# Side-chain chemistry at the interface of a GreAB minibinder

The site on transcription elongation factor GreAB from Acanthopleuribacteraceae posed a mixed chemical problem. Its helices interspersed charged side chains with leucine and tyrosine, while the neighbouring strands and glycine-rich loop offered backbone groups for hydrogen bonding. A 94-residue minibinder had to complement both surfaces. All structures and binding effects described here were computed, not measured.

Target sequence: MDKVSLLTAIADHFQKEFDLVMKAAMATYEAATHEENRAENKYDTRGLEASYLAESQSKRAQELKLAVQRYRDMKPIVFGEDDPIAQGALITLSSEEGEQDYFLGPVGGGTQIHWNDRFFTIITGASPLGRQLVGSEVGDVVILHGASREREREIIAIA

Starting binder sequence: MENIKKVAEIIATGQLQIGGEGFLSSYNDEMIDAMKEIIKKTKDFKELKEFLKEEAKKVVKKYDWTAYDDESIEEFVDSLVNDLIILKILLENQ

This is the structural model for those sequences.
């Protein structure tokens, strides 16, 4: 398992999302400037949207920048199948619907990463699923709720 | 809002369970479609925020997720609303 390449892929993903957020910020600025030059009508929710846009640009950009830094600074840890799960592990869960890969990371939960012909989702250790995974081993069962009722998942690989 | 209620529950369940921080790349196609419907039907984001807060509280209580309290639920909802606004802007610039 090339964990350095994996962590780099995660950091690069957050860098790309940072760039996307900055594009949205530019578009917001241009729309606001264009609207200020009009004598015409405004949306009923314009004030709240403007407030959320200002806060969202600052907060989101800062979060993404910190995520890039966290993953670039993270030390690679290679897990064997007999090792208990901890931060830095790539975990495969199995169910009747197939296999799903997760990376137990410090930040950026929910993010979907494509790396080395694999697809995985970042989860955090403090989350409900993360709390079940930390300390668990191959063969243990965890619960992942979804559109279906409560769903059991078996841990089949740790790397 | 009844259809949006179920959609909000699905998004909250999926995101809170894994520690979702509301980055746009954290939403699958079903969630993105749901977010687009919320955007289309929402005229008052302040009302939406309160609605999403109540739906998220229900999800946390339903599954007894002690990882979350009122403050962290509010943080999640703020992030989700931020994501909805960003998605709206991106869609308007296509």
């Amino acid at each position: 398992m090339d964990k350095v390449s994996l962590l780099t892929a995660i950091a690069d993903h957050f860098q790309k999302e940072f760039d996307l957020v900055m594009k949205a910020a530019m578009a917001t600025y241009e729309a606001a400037t264009h609207e200020e030059n009009r004598a015409e009508n405004k949306y009923d929710t314009r004030g709240l949207e403007a407030s959320y846009l200002a806060e969202s640009q600052s907060k989101r950009a800062q979060e993404l920048k910190l995520a890039v830094q966290r993953y670039r600074d993270m030390k690679p840890i290679v897990f064997g199948e007999d090792d208990p799960i901890a931060q830095g592990a790539l975990i495969t869960l199995s169910s009747e619907e197939g296999e799903q890969d997760y990376f137990l990371g410090p930040v950026g939960g929910g993010t979907q990463i494509h790396w080395n012909d694999r697809f995985f989702t970042i989860i955090t250790g403090a989350s409900p699923l993360g709390r079940q995974l930390v300390g668990s081993e191959v063969g243990d069962v965890v619960i992942l709720h979804g559109a279906s009722r409560e769903r059991e998942r078996e841990i089949i690989a740790i790397a | 809002m009844e259809n949006i209620k179920k959609v909000a529950e699905i998004i909250a369940t999926g995101q809170l369970q894994i520690g979702g921080e509301g980055f746009l790349s954290s939403y699958n196609d079903e969630m993105i479609d749901a977010m687009k419907e919320i955007i289309k039907k929402t005229k008052d984001f302040k009302e939406l925020k309160e609605f999403l807060k109540e739906e998220a509280k229900k999800v946390v209580k339903k599954y007894d997720w002690t990882a979350y309290d009122d403050e962290s639920i509010e943080e999640f909802v703020d992030s989700l609303v931020n994501d909805l606004i960003i998605l709206k802007i991106l869609l308007e610039n296509q």

## Helix 1 and the binder's loops

The first candidate put aspartate in place of Gln17, a helix 1 residue that packed against target Leu144 and His145 and hydrogen-bonded to the backbones of Leu129 and His145. Predicted affinity went down, and the mutation was dropped. No reliable binding mode emerged; the shorter, charged aspartate probably could not reproduce glutamine's bond to His145.

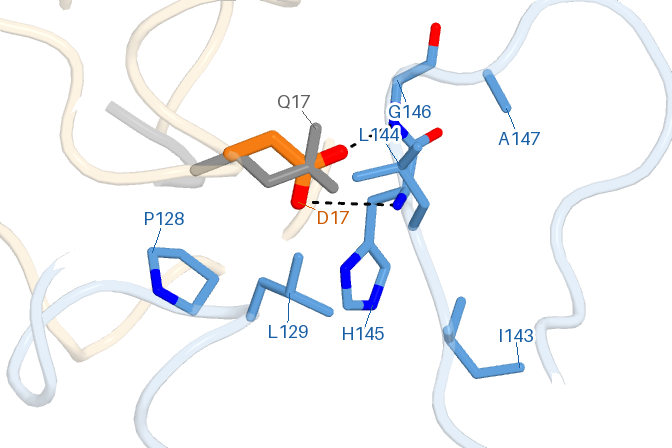
Aspartate in place of Gln17 near target Leu129, Leu144 and His145, with the old side chain gray, the new one orange and target residues blue. Dashes in these pictures mark polar contacts in a single prediction; some don't hold up in repeat predictions, and the text doesn't count them.

Two loop mutations followed: valine in place of Leu24, whose backbone bonded to target Glu17, and tyrosine in place of Ala67, which grazed target Ala126 and Arg131. Owing to the pair, the modelled complex weakened greatly, and both were discarded. The binder could not be placed confidently, and neither mutation could be blamed individually.

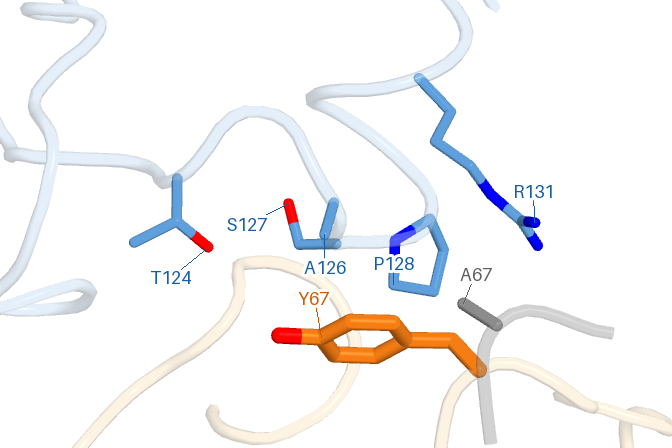
Tyrosine in place of Ala67, near target Ala126, Pro128 and Arg131.

## The helical face and the strand edge

In helix 4, alanine was put in place of Asn82, which packed against target Ser56. Relative to the starting design, this raised predicted affinity, and the candidate became the best design so far. Ala82 lay lightly against target Tyr52, Leu53, Ser56 and Arg60. A small, helix-favoring residue plausibly fitted here without the cost of burying an amide.

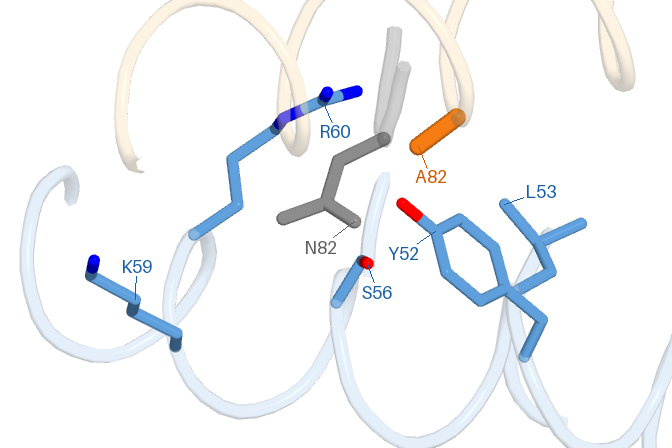
Alanine in place of Asn82, facing target Tyr52, Leu53, Ser56 and Arg60.

The next candidate had glycine in place of Ser25, which hydrogen-bonded to target His13 and Glu17, and aspartate in place of Ala67. Predicted affinity stayed about the same, so neither was kept. Gly25 retained a backbone bond to Glu17, and Asp67 formed a salt bridge with target Arg131. The gain may have offset the lost serine bonds, or neither mattered much.

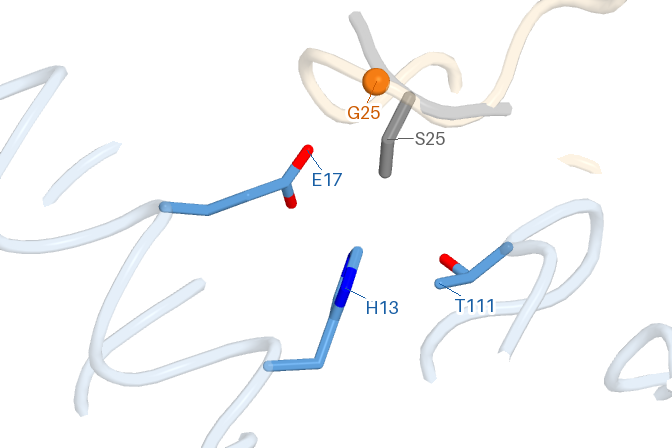
Glycine in place of Ser25, near target His13 and Glu17.

Glutamine was then introduced in place of Gly19, a loop residue skirting target Gly109, Thr124 and Ser127, with tryptophan in place of Ser79, whose backbone bonded to target Arg60. The modelled complex remained about as strong as before, and the pair was set aside. Gln19 packed against Gly109 and made a backbone bond to Thr124, while Trp79 rested on Arg60. Added bulk seemed tolerated but unrewarded.

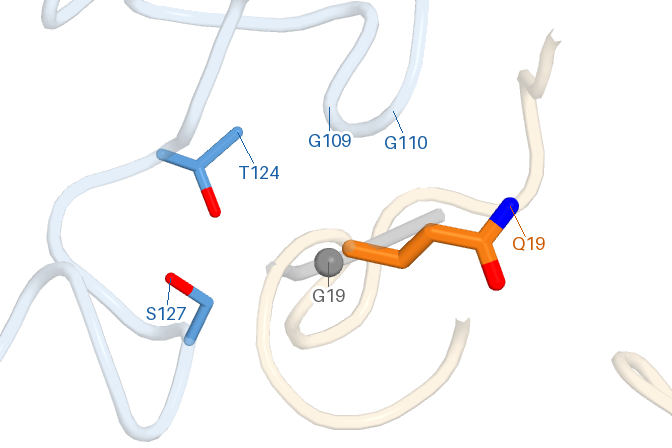
Glutamine in place of Gly19, near target Gly109, Thr124 and Ser127.

Another candidate combined phenylalanine in place of Gln17 with lysine in place of Tyr63, in helix 3; both original residues packed against target His145. Compared with the best design so far, this sharply lowered predicted affinity and was rejected. No dependable arrangement was found, perhaps because His145 lost its polar and aromatic partners together.

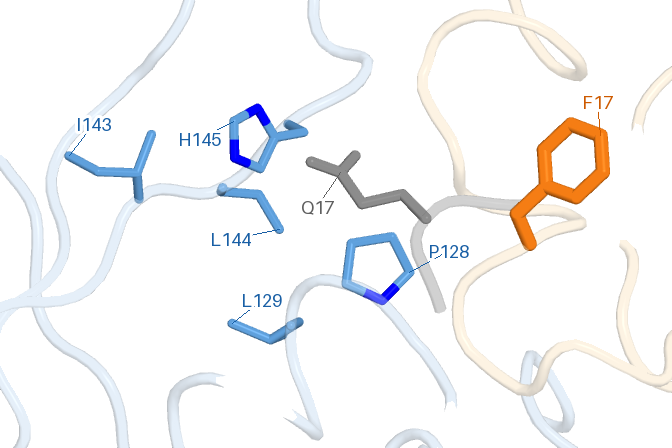
Phenylalanine in place of Gln17, near target Leu129, Leu144 and His145.

Methionine was tried in place of Glu75, a helix 4 residue just reaching target Lys59. Predicted affinity was essentially unchanged, and glutamate was retained. Met75 made no persistent target contact, suggesting a peripheral position.

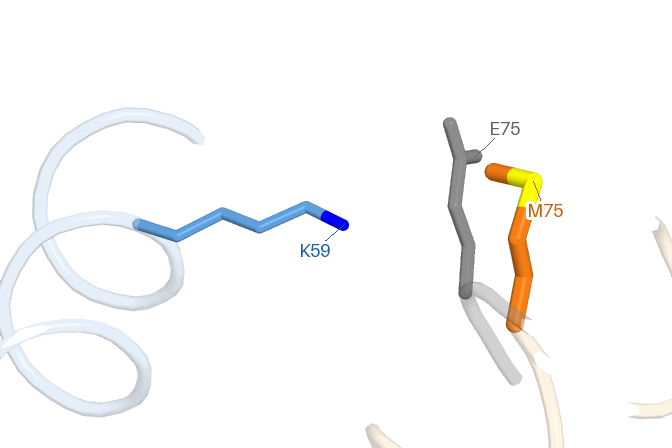
Methionine in place of Glu75, near target Lys59.

In helix 1, alanine in place of Thr13, another neighbour of target His145, accompanied valine in place of Gln17. With these mutations the modelled complex weakened, and neither was adopted. Val17 kept the backbone bond to target Leu129 and the packing against Leu144, but both positions lost their hold on His145. Every candidate lacking Gln17 had fared worse, consistent with a need for its long, neutral amide, although only aspartate was tested alone.

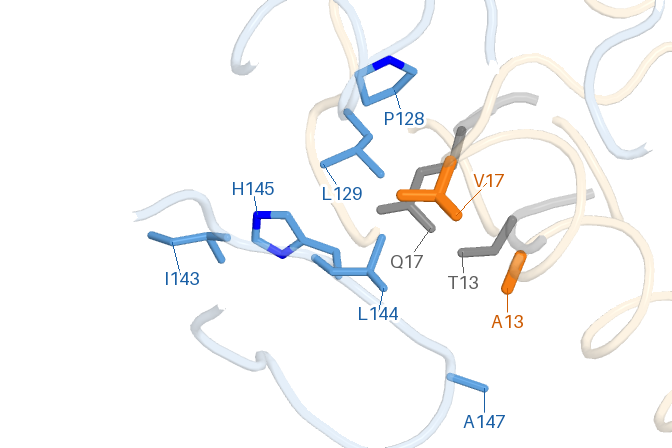
Valine in place of Gln17 and alanine in place of Thr13, near target Leu144, His145 and Ala147.

## Loop side chains and the patch around target Tyr52

Asparagine was put in place of Phe23, which packed against target Phe14, Arg60 and Leu64, and proline in place of Ala67, beside target Arg131. Against the best design so far, the pair raised predicted affinity, and both were carried forward. Asn23 lay against target Glu17, and Pro67 packed against Arg131. Proline may have stiffened its loop, and asparagine may have suited its polar neighbour, but their contributions were not separated.

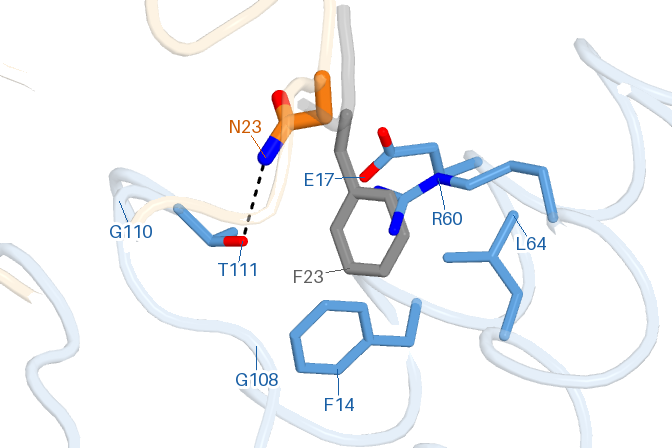
Asparagine in place of Phe23, near target Phe14, Glu17, Arg60 and Leu64.

Histidine in place of Phe45, a helix 3 residue resting on target Tyr52, was paired with lysine in place of Ile89, a helix 4 residue grazing target Leu53. Predicted affinity fell steeply, and the candidate was discarded. Both new residues kept those contacts, although binder Asn23 lost its packing against target Glu17. The contacts explained little; a charge beside the nonpolar Leu53 may have been costly.

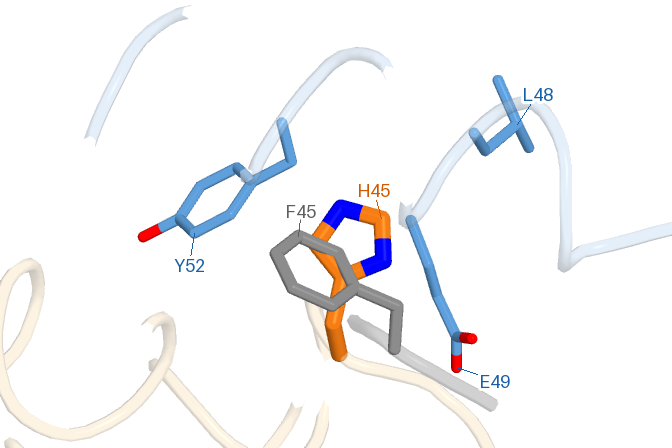
Histidine in place of Phe45, near target Leu48, Glu49 and Tyr52.

Histidine in place of Phe45 was next combined with alanine in place of Gly20, a loop residue lightly touching target Gly109 and Gly110. The modelled complex held much as before, and neither mutation was retained. Ala20 made the same light contact, and His45 packed against target Leu48 and Tyr52. This apparent tolerance of histidine pointed to Lys89 as the likelier cause of the preceding loss.

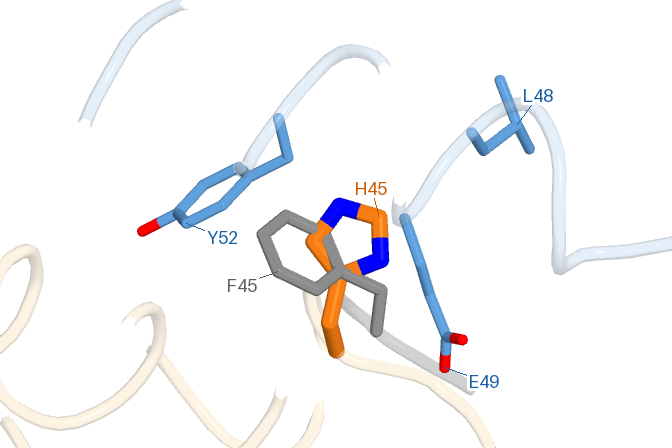
Histidine in place of Phe45, shown with target Leu48, Glu49 and Tyr52.

A further candidate carried lysine in place of Glu75, by now salt-bridged to target Lys59, and leucine in place of Ile86, which packed against target Leu53. These helix 4 mutations kept predicted affinity level with the best design so far and were not adopted. Lys75 paired with target Glu63 instead, and Leu86 stayed on Leu53. Either charge could apparently find a partner.

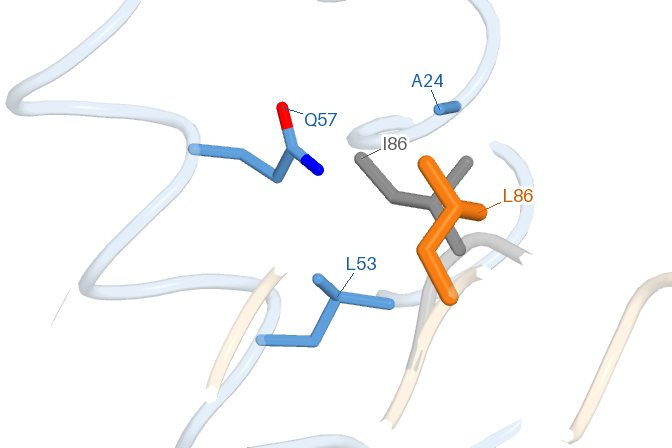
Leucine in place of Ile86, near target Ala24, Leu53 and Gln57.

## The target's glycine-rich loop and its surroundings

Aspartate in place of Gly20, next to target Gly109 and Gly110, was tested with leucine in place of Tyr68, a loop residue lying on target Pro128. Predicted affinity went down, and both were dropped. Asp20 pressed against the glycines, Leu68 still met Pro128, and binder Glu21 lost its packing against target Gly108. Either an unpaired charge or the loss of an aromatic ring against proline could have been responsible.

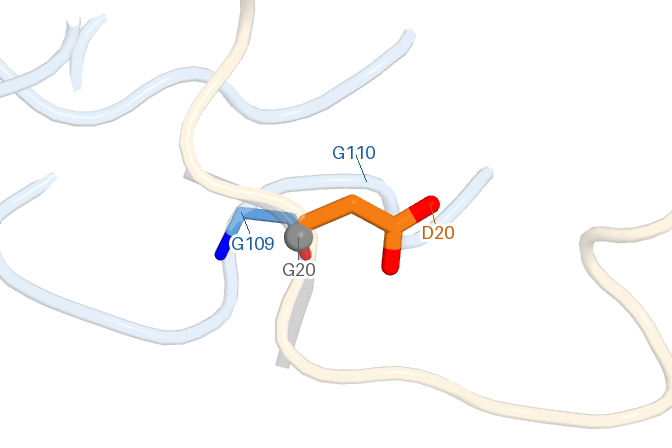
Aspartate in place of Gly20, beside target Gly109 and Gly110.

Leucine in place of Ile86, the neighbour of target Leu53, was then examined alone. The modelled complex was about as stable as before, and isoleucine stayed. Leu86 packed against target Ala24 instead, suggesting that this surface accepted either aliphatic shape.

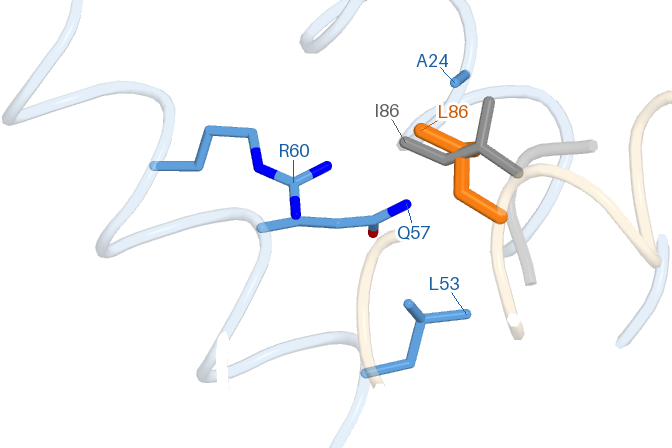
Leucine in place of Ile86, shown with target Ala24, Leu53, Gln57 and Arg60.

Alanine in place of Gly20, at target Gly109 and Gly110, was likewise examined alone. It left predicted affinity near that of the best design so far and was not kept. Ala20 still only brushed the glycines, while binder Ile18 lost its packing against target Leu129. The methyl group appeared to offer no net benefit.

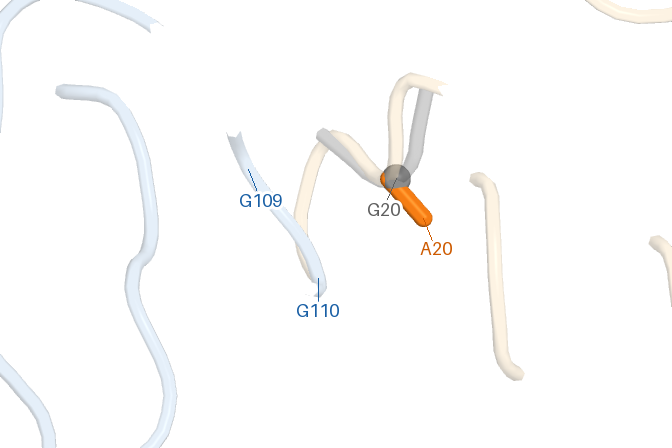
Alanine in place of Gly20, beside target Gly109 and Gly110.

Alanine in place of Gly20 was also paired with glutamine in place of Met31, a helix 2 residue without stable target contacts. Predicted affinity went up, and both mutations were kept. Ala20 touched the glycines lightly, Gln31 stayed clear of the target, and binder Glu21 no longer lay near the like-charged target Glu63. Since alanine alone had been neutral, the gain probably came from Gln31 or the combination, though the contacts did not establish how.

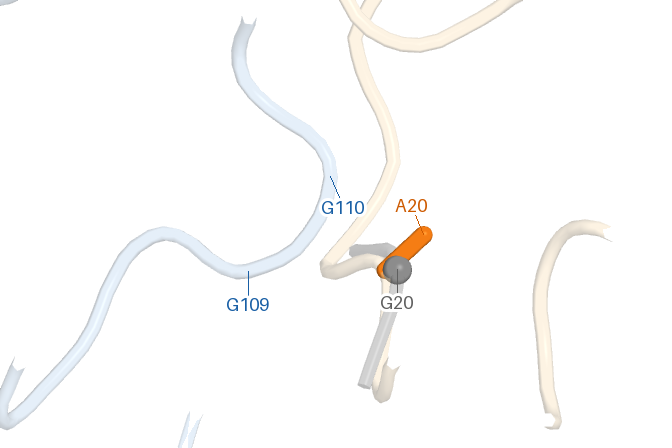
Alanine in place of Gly20, shown with target Gly109 and Gly110.

## What the target asks of a binder

That candidate was the best overall, carrying Ala20, Asn23, Gln31, Pro67 and Ala82. Its interface was confidently modelled, and its predicted affinity far exceeded that of the starting design.

Final binder sequence: MENIKKVAEIIATGQLQIGAEGNLSSYNDEQIDAMKEIIKKTKDFKELKEFLKEEAKKVVKKYDWTPYDDESIEEFVDSLVADLIILKILLENQ

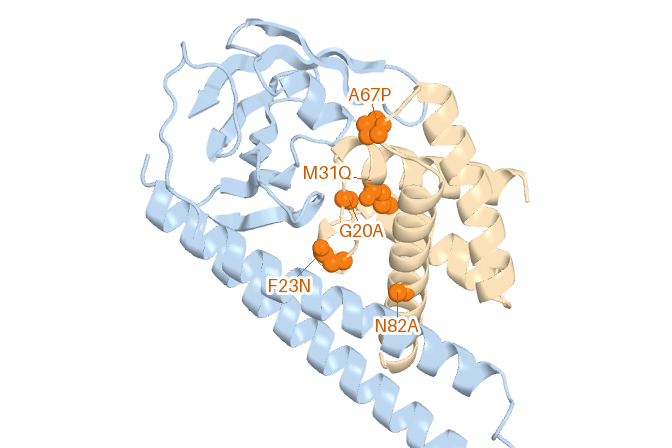
The final complex, with the target pale blue, the binder pale orange and side chains that differ from the start as orange spheres.

The predictions favored glutamine at binder position 17, bonded to the backbones of target Leu129 and His145, with binder Thr13 and Tyr63 flanking the histidine. The best design also set Ile18 against target Gly110 and Ile123, aromatic Trp65 and Tyr68 against target Pro128, and the backbone of binder Glu21 and Gly22 against target Arg60, with Glu21 also bonded to the glycine-rich loop. On the helical face, binder Asp78 and Val81 engaged target Tyr52, and binder Lys88 paired with target Glu49.

Elsewhere in the binder, the predictions favored a small residue at 82, either isoleucine or leucine at 86, asparagine at 23 together with proline at 67, and glutamine at 31 alongside alanine at 20. They argued against replacing Gln17 and, less directly, against lysine at 89. Valine at 24 with tyrosine at 67, and aspartate at 20 with leucine at 68, were disfavored as pairs.